Target, a response regulator receiver domain protein from Rhodospirillales: MHVQVKIRAASRALRLLVAEDEAVIALGLKQFLLSAGHDVCGIVATADDAVAAAGRLHPDLVLMDIMLRNGDGVDAACSIWEAYRIRSLFMSALDMATQRDRAAAAYPLGFLTKPYRCEDLLSRLEQAACAGIGA

Starting binder, a nanobody (VHH): QVQLVESGGGSVQAGGSLRLSCAASGVGGSIIVMGWFRQAPGKQREFVAAILLPPTKTYYADSVKGRFTITRDNAKNTMYLQMDSLKPEDTAVYYCNALSFDPRSPLQVYWGQGTQVTVSS

Co-folded model of the target and the binder:
């Protein structure tokens, strides 16, 4: 008998781009999101790669760490929205609260404060799907 | 609560081999990813290798592919990095890390204290 807490399957699969410079987190997120029924179409570690990958892969949503190597995740999300009309869900540390005002230009789905629970991420993705993201 | 202890570091001549170990204790949930990173003096920390919980998948930085092998003993929550054909540019402090999964707890990465690897020409 499997004793692990079961992950609720997504009601509709989203194509997700993960922008995260901590490889262990990015790989863990990919595994988790796939098991929940979503697709991870790409993983990038820098803000510039996030912008390039968004244009190349056309994800439904970007999971964007605000603090990326070689760039600013907020600036990247703004560029992605301006160029491709793809929204982002931000992951941020608690001490980054002032980034919310600057991030408004990206038309973000919202913010998850690090460290976040996987069930909270899934809840946000269900809300995005229900609001028509990726339809 | 998760504690990671690296071991197996040391000094070796170029072309030699070392095996690093990373033992995890205090696990309250399942460790779903374990990895190795390294930091040379004056450089940023860089990814080396990672291994996922079964179904097992391994990932390597391009600079170490074919020379390094990551394995995991799930029963002991211990991961190993076999480093062969070592080069002076592999000299660094090697850190292990782990991602513990519990959907009701915050997603958390744990880091070890590091072990020095020195490769002489």
């Amino acid at each position: 008998m499997h004793v692990q807490v079961k992950i609720r399957a997504a009601s509709r699969a989203l194509r997700l781009l993960v922008a995260e410079d901590e490889a262990v987190i990015a790989l863990g997120l990919k595994q988790f999101l796939l098991s929940a029924g979503h697709d991870v179409c790409g993983i990038v570690a820098t803000a510039d790669d996030a912008v390039a990958a968004a244009g190349r892969l056309h994800p439904d949503l970007v999971l964007m760490d605000i603090m990326l190597r070689n760039g600013d995740g907020v600036d990247a999300a703004c560029s992605i929205w301006e160029a491709y009309r793809i929204r982002s869900l931000f992951m941020s540390a608690l001490d980054m609260a002032t980034q919310r005002d600057r991030a408004a230009a990206a038309y973000p789905l919202g913010f998850l404060t690090k460290p976040y629970r996987c069930e909270d991420l899934l809840s946000r993705l269900e809300q995005a799907a229900c609001a028509g993201i990726g339809a | 609560q998760v504690q990671l202890v690296e071991s197996g570091g040391g000094s070796v001549q170029a072309g030699g081999s070392l095996r690093l170990s990373c033992a995890a204790s205090g696990v309250g949930g399942s460790i779903i990813v374990m990895g190795w990173f390294r930091q040379a003096p004056g450089k940023q920390r860089e990814f080396v290798a990672a291994i996922l919980l079964p179904p097992t998948k391994t990932y390597y930085a391009d600079s170490v592919k074919g020379r390094f092998t990551i394995t995991r003993d799930n029963a002991k929550n211990t991961m190993y990095l076999q480093m062969d054909s070592l080069k002076p540019e592999d000299t660094a402090v090697y850190y292990c890390n782990a991602l513990s999964f519990d959907p009701r707890s915050p997603l958390q990465v744990y880091w070890g204290q590091g072990t020095q690897v020195t490769v002489s020409s």

The site comprised a target helix spanning A23 to F32, the stretch from P115 to E119, and N-terminal residues such as V5. The nanobody, numbered sequentially rather than by an antibody scheme, met the helix with its framework and all three CDRs, while CDR3 also reached the other segments. All structures and binding effects here are computed estimates that only experiments could confirm.

Each mutant was built on and compared with the template, the best design up to that point. Changes always refer to binder residues.

The first mutant was G28N/L107F. The binder's G28, in CDR1, had no stable contact, while L107 in CDR3 lay against target L29 and Y116 and made a backbone hydrogen bond with the latter. The result was a predicted gain, and both changes entered the template. N28 stayed free, whereas F107 lost the hydrogen bond but added target G28 and F32. The ring probably covered this nonpolar patch more fully, though it was not tested alone.

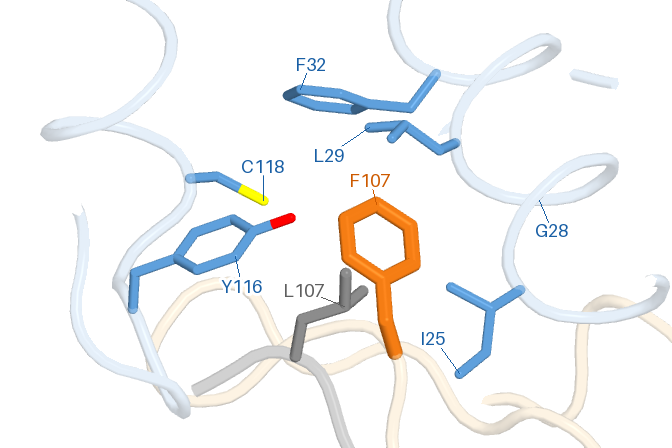
L107F beside target G28, L29, F32 and Y116, with the old side chain gray, the new one orange and the target blue. Only one of the repeated predictions is pictured each time, with dashes for its possible hydrogen bonds; only those that persist from model to model count as bonds in the text.

In Y59W/L99M, the CDR2 tyrosine had rested on target L27, and the CDR3 leucine on V24 and I25. This mutant was predicted to bind far worse. No reliable complex emerged, so there were no contacts to show which change was responsible.

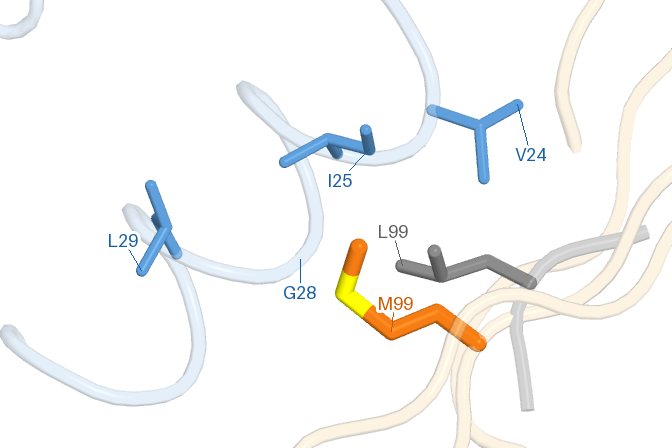
L99M with target V24, I25, G28 and L29.

N97W/F101M altered two CDR3 residues. N97 had touched target V24 and hydrogen-bonded to E22, and F101 had contacted V3, F32 and C118. A large predicted loss followed, again without a dependable pose. Tryptophan may have been too bulky for the space around a small polar residue, but the methionine could also have contributed.

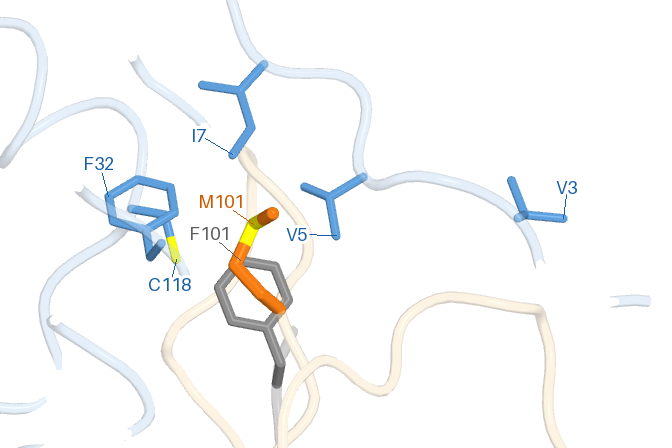
F101M with target V3, F32 and C118.

P54K/F107Y replaced a CDR2 proline that grazed target M1 and H2, along with the ring lying on G28, L29, F32 and Y116. The mutant was a much better predicted binder and became the template. K54 only brushed target Q31. Y107 moved toward I25 and P115 and restored the backbone bond to Y116, while binder P103 regained one to target E119. Better backbone pairing along CDR3 may explain the gain, although the lysine's share was unknown.

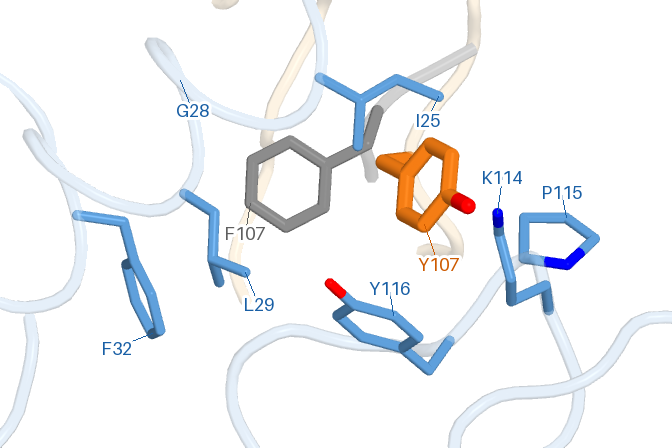
F107Y with target I25, L29, F32, P115 and Y116.

F101I changed only the CDR3 ring that now touched target G28, L29, F32 and C118. It was predicted to bind better and was carried forward. Isoleucine kept just F32 and C118, so added contact was not the explanation. A compact, branched side chain perhaps let the loop settle more comfortably.

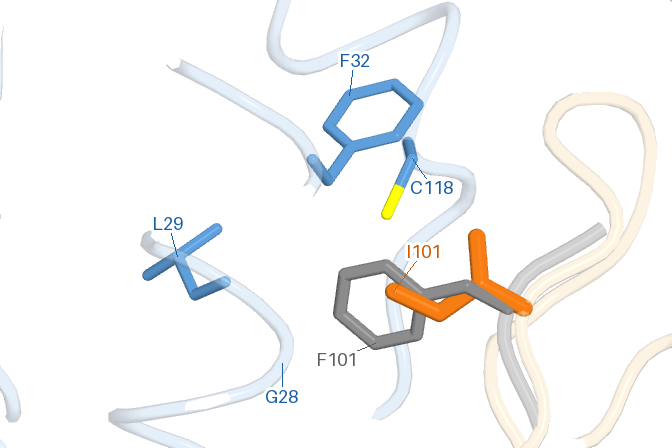
F101I with target G28, L29, F32 and C118.

Next came P55S/Y107F. P55 in CDR2 had skimmed target Q31, and Y107 had sat against I25, P115 and Y116. This was expected to be a much weaker binder. S55 found no lasting partner, and F107 shifted toward L29 and C118 without the backbone bond to Y116. Binder P103 also lost its contact with target F32 and its backbone bond to C118, suggesting that CDR3 had been displaced.

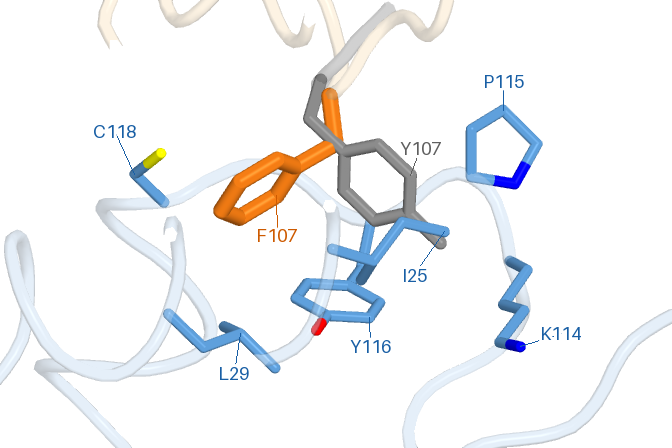
Y107F with target I25, L29, P115, Y116 and C118.

I32L/S105A/Y107D combined changes to the same tyrosine, to a CDR1 isoleucine on target G28, and to a CDR3 serine at the fringe of Y116, R117 and C118. The predicted loss was large, and the complex could not be modelled with confidence. Burying aspartate's charge against a nonpolar surface was one plausible cost.

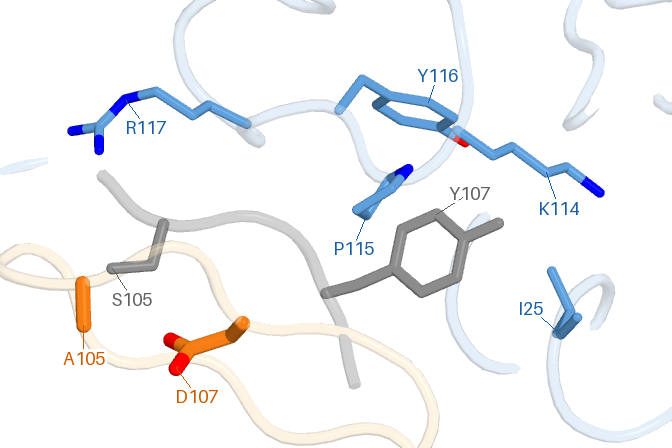
Y107D and S105A with target I25, P115, Y116 and R117.

P103A/S105G/Y107L revisited that serine and tyrosine. It also removed a CDR3 proline that touched target V5 and F32 and made backbone bonds with C118 and E119. The mutant was a far poorer predicted binder. A103 retained only V5, G105 made little contact, and L107 turned toward L29 and C118 while keeping the Y116 bond. Losing proline and adding glycine probably loosened the loop, and new polar contacts elsewhere did not compensate.

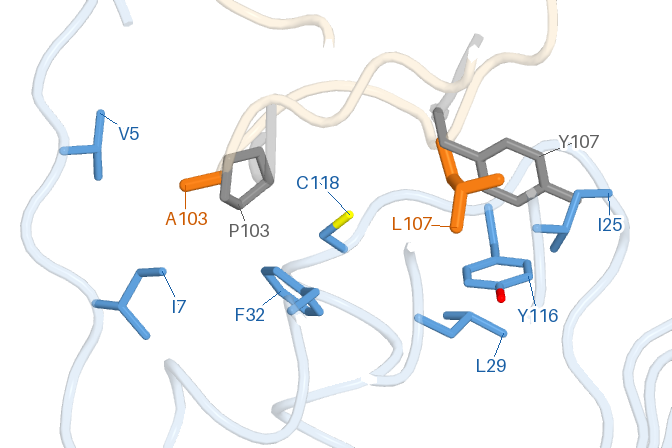
Y107L and P103A with target V5, I25, L29, F32, Y116 and C118.

I32L/Y107F changed the residue on target G28 together with the one on I25, P115 and Y116. Binding was predicted to be much worse. L32 extended to Q31 and F32, and F107 moved to L29 and C118 with its Y116 bond intact. However, binder L99 left target V24, and P103 again lost F32 and its bond to C118. The new packing seemed to come at the expense of existing contacts.

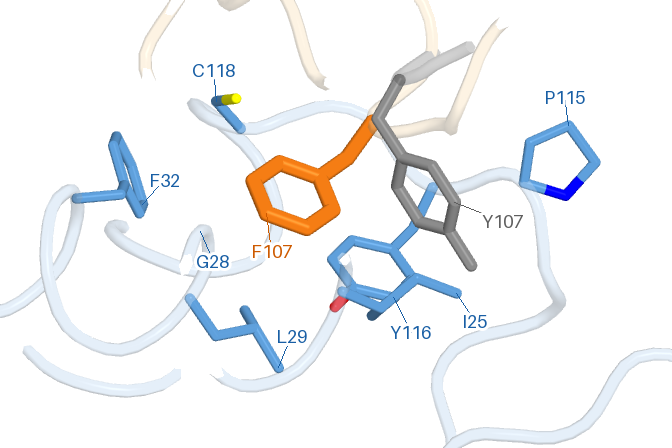
Y107F with target I25, L29, P115, Y116 and C118.

A50L/Y107F paired the same change at 107 with enlargement of a CDR2 alanine that just reached target L27. It produced a large predicted loss. F107 lay much as in the previous mutant, and L50 met target A23 and L27. Binder F47 lost A23, however, and N97 and L99 both lost V24, as though the leucine were propping the binder off the helix.

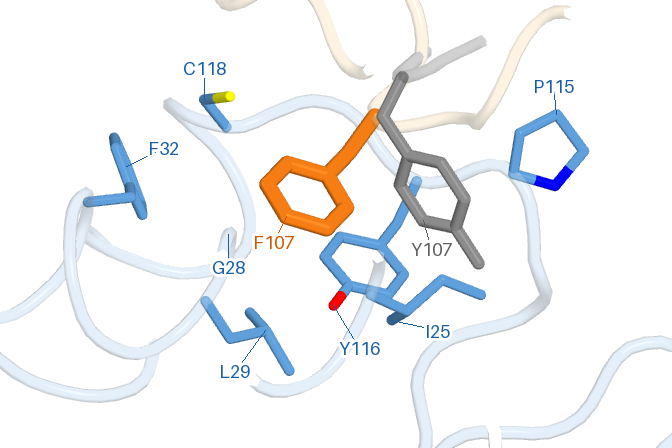
Y107F with target I25, G28, L29, F32, P115 and Y116.

L99R/S105G/Y107M replaced the leucine covering target V24, I25 and G28, the lightly engaged serine, and the tyrosine beside P115. A much weaker binder was expected, and no trustworthy pose was found. Arginine may have been ill suited to the hydrophobic helix face, but its effect could not be separated from the others.

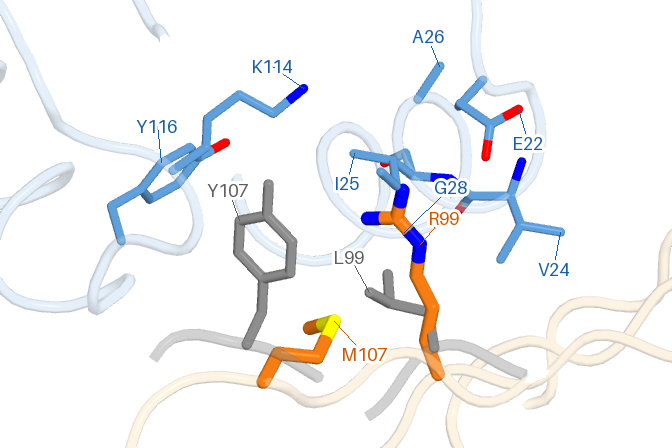
L99R and Y107M overlaid on the template's pose, near target V24, I25, G28 and Y116.

L99F changed only that leucine on target V24, I25 and G28. It was a poorer predicted binder. F99 held I25 and G28 but lost V24. Further along the loop, P103 lost target F32 and its C118 bond, and R104 lost E119. In this template, the larger ring apparently disturbed the rest of CDR3.

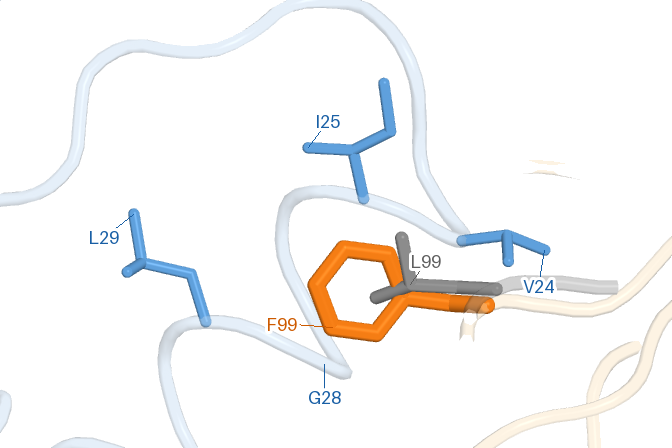
L99F with target V24, I25, G28 and L29.

V33L/P55Y/P106Y touched every CDR. V33 had lain on target V24 and L27, P55 had grazed Q31, and P106 had contacted P115 and R117. The mutant was predicted to bind far worse and gave no convincing complex. All three side chains grew, so crowding was possible, but its location could not be identified.

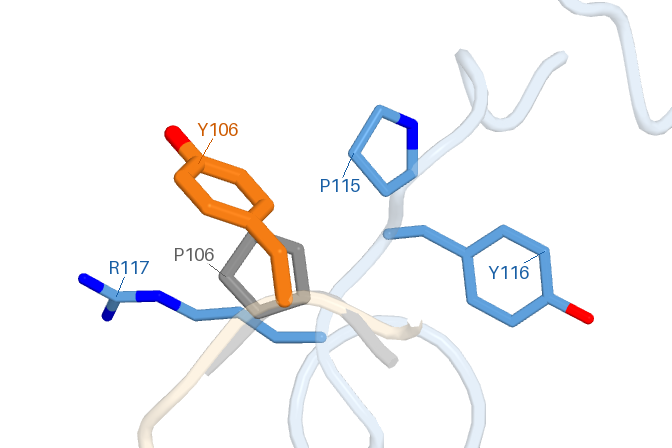
P106Y with target P115, Y116 and R117.

Y59W/I101V altered the tyrosine on target L27 and the isoleucine on F32 and C118. The outcome was a predicted loss. W59 still covered L27, whereas V101 lost F32 and scarcely reached C118. Valine was probably too short, although the tryptophan was not cleared of a role.

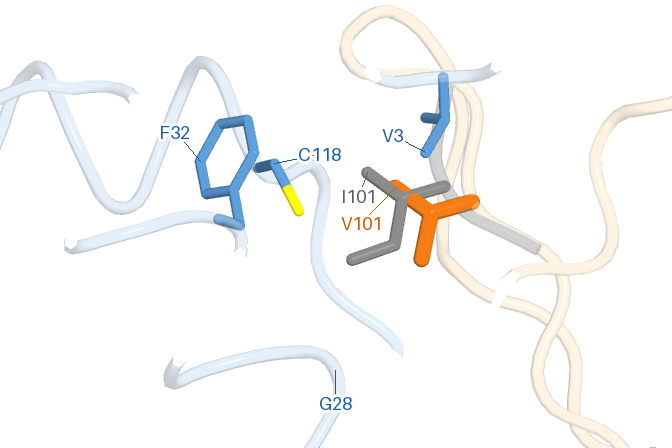
I101V with target F32 and C118.

L99F/P106Y/Y107F changed the CDR3 residues lying, respectively, on target V24, I25 and G28, on P115 and R117, and on I25, P115 and Y116. This mutant was expected to be a stronger binder and became the template. F99 kept all of leucine's partners and added L29, and Y106 spread across P115, Y116 and R117. F107 nestled among L29, F32, Y116, C118 and L121, retaining its backbone bond, while P103 gave up its bonds to C118 and E119.

Each change had appeared in a mutant with a predicted loss, and L99F had produced one alone. The rings therefore probably depended on one another, with F99 and Y106 covering the I25 and P115 surfaces that tyrosine 107 had vacated.

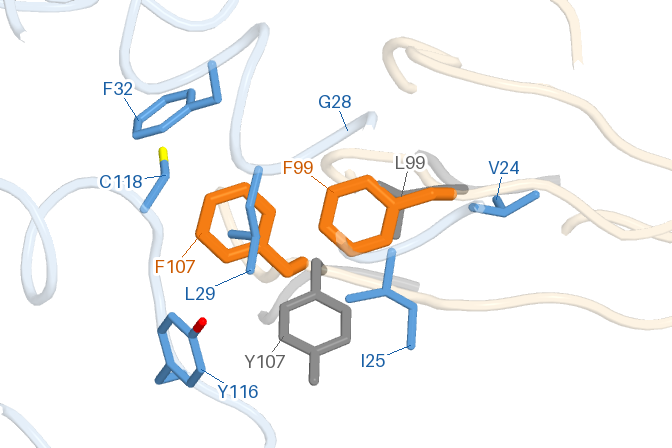
Y107F and L99F with target V24, I25, L29, F32, Y116 and C118.

The best design overall carried G28N/P54K/L99F/F101I/P106Y/L107F. It had a confidently modelled interface and was predicted to bind far better than the starting nanobody.

Final binder: QVQLVESGGGSVQAGGSLRLSCAASGVNGSIIVMGWFRQAPGKQREFVAAILLKPTKTYYADSVKGRFTITRDNAKNTMYLQMDSLKPEDTAVYYCNAFSIDPRSYFQVYWGQGTQVTVSS

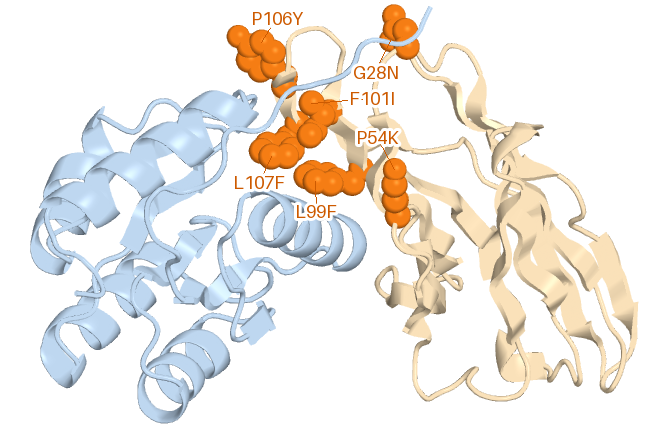
The final complex, with the target pale blue, the binder pale orange and the side chains that differ from the start as orange spheres.

For this target, the predictions favored a largely hydrophobic interface led by CDR3. Binder position 107 suited an aromatic residue, with a backbone bond to target Y116. Tyrosine served beside L99 and P106, whereas phenylalanine did best with F99 on the helix and Y106 over target P115 to R117. At binder position 101, isoleucine was preferred against target F32 and C118.

Binder I32, V33, F37, F47, Y59 and N97 completed the cover of the helix. Polar contacts lay around the edge, including a salt bridge from binder R45 to target E22 and hydrogen bonds from binder S105 to target C118 and E119.

The predictions argued against charge at binder positions 99 and 107, extra bulk at 33, 50 and 97, valine at 101, and removal of P103, though all of these were tested only alongside other changes. They also disfavored placing phenylalanine at 99 while leaving its CDR3 neighbors unchanged.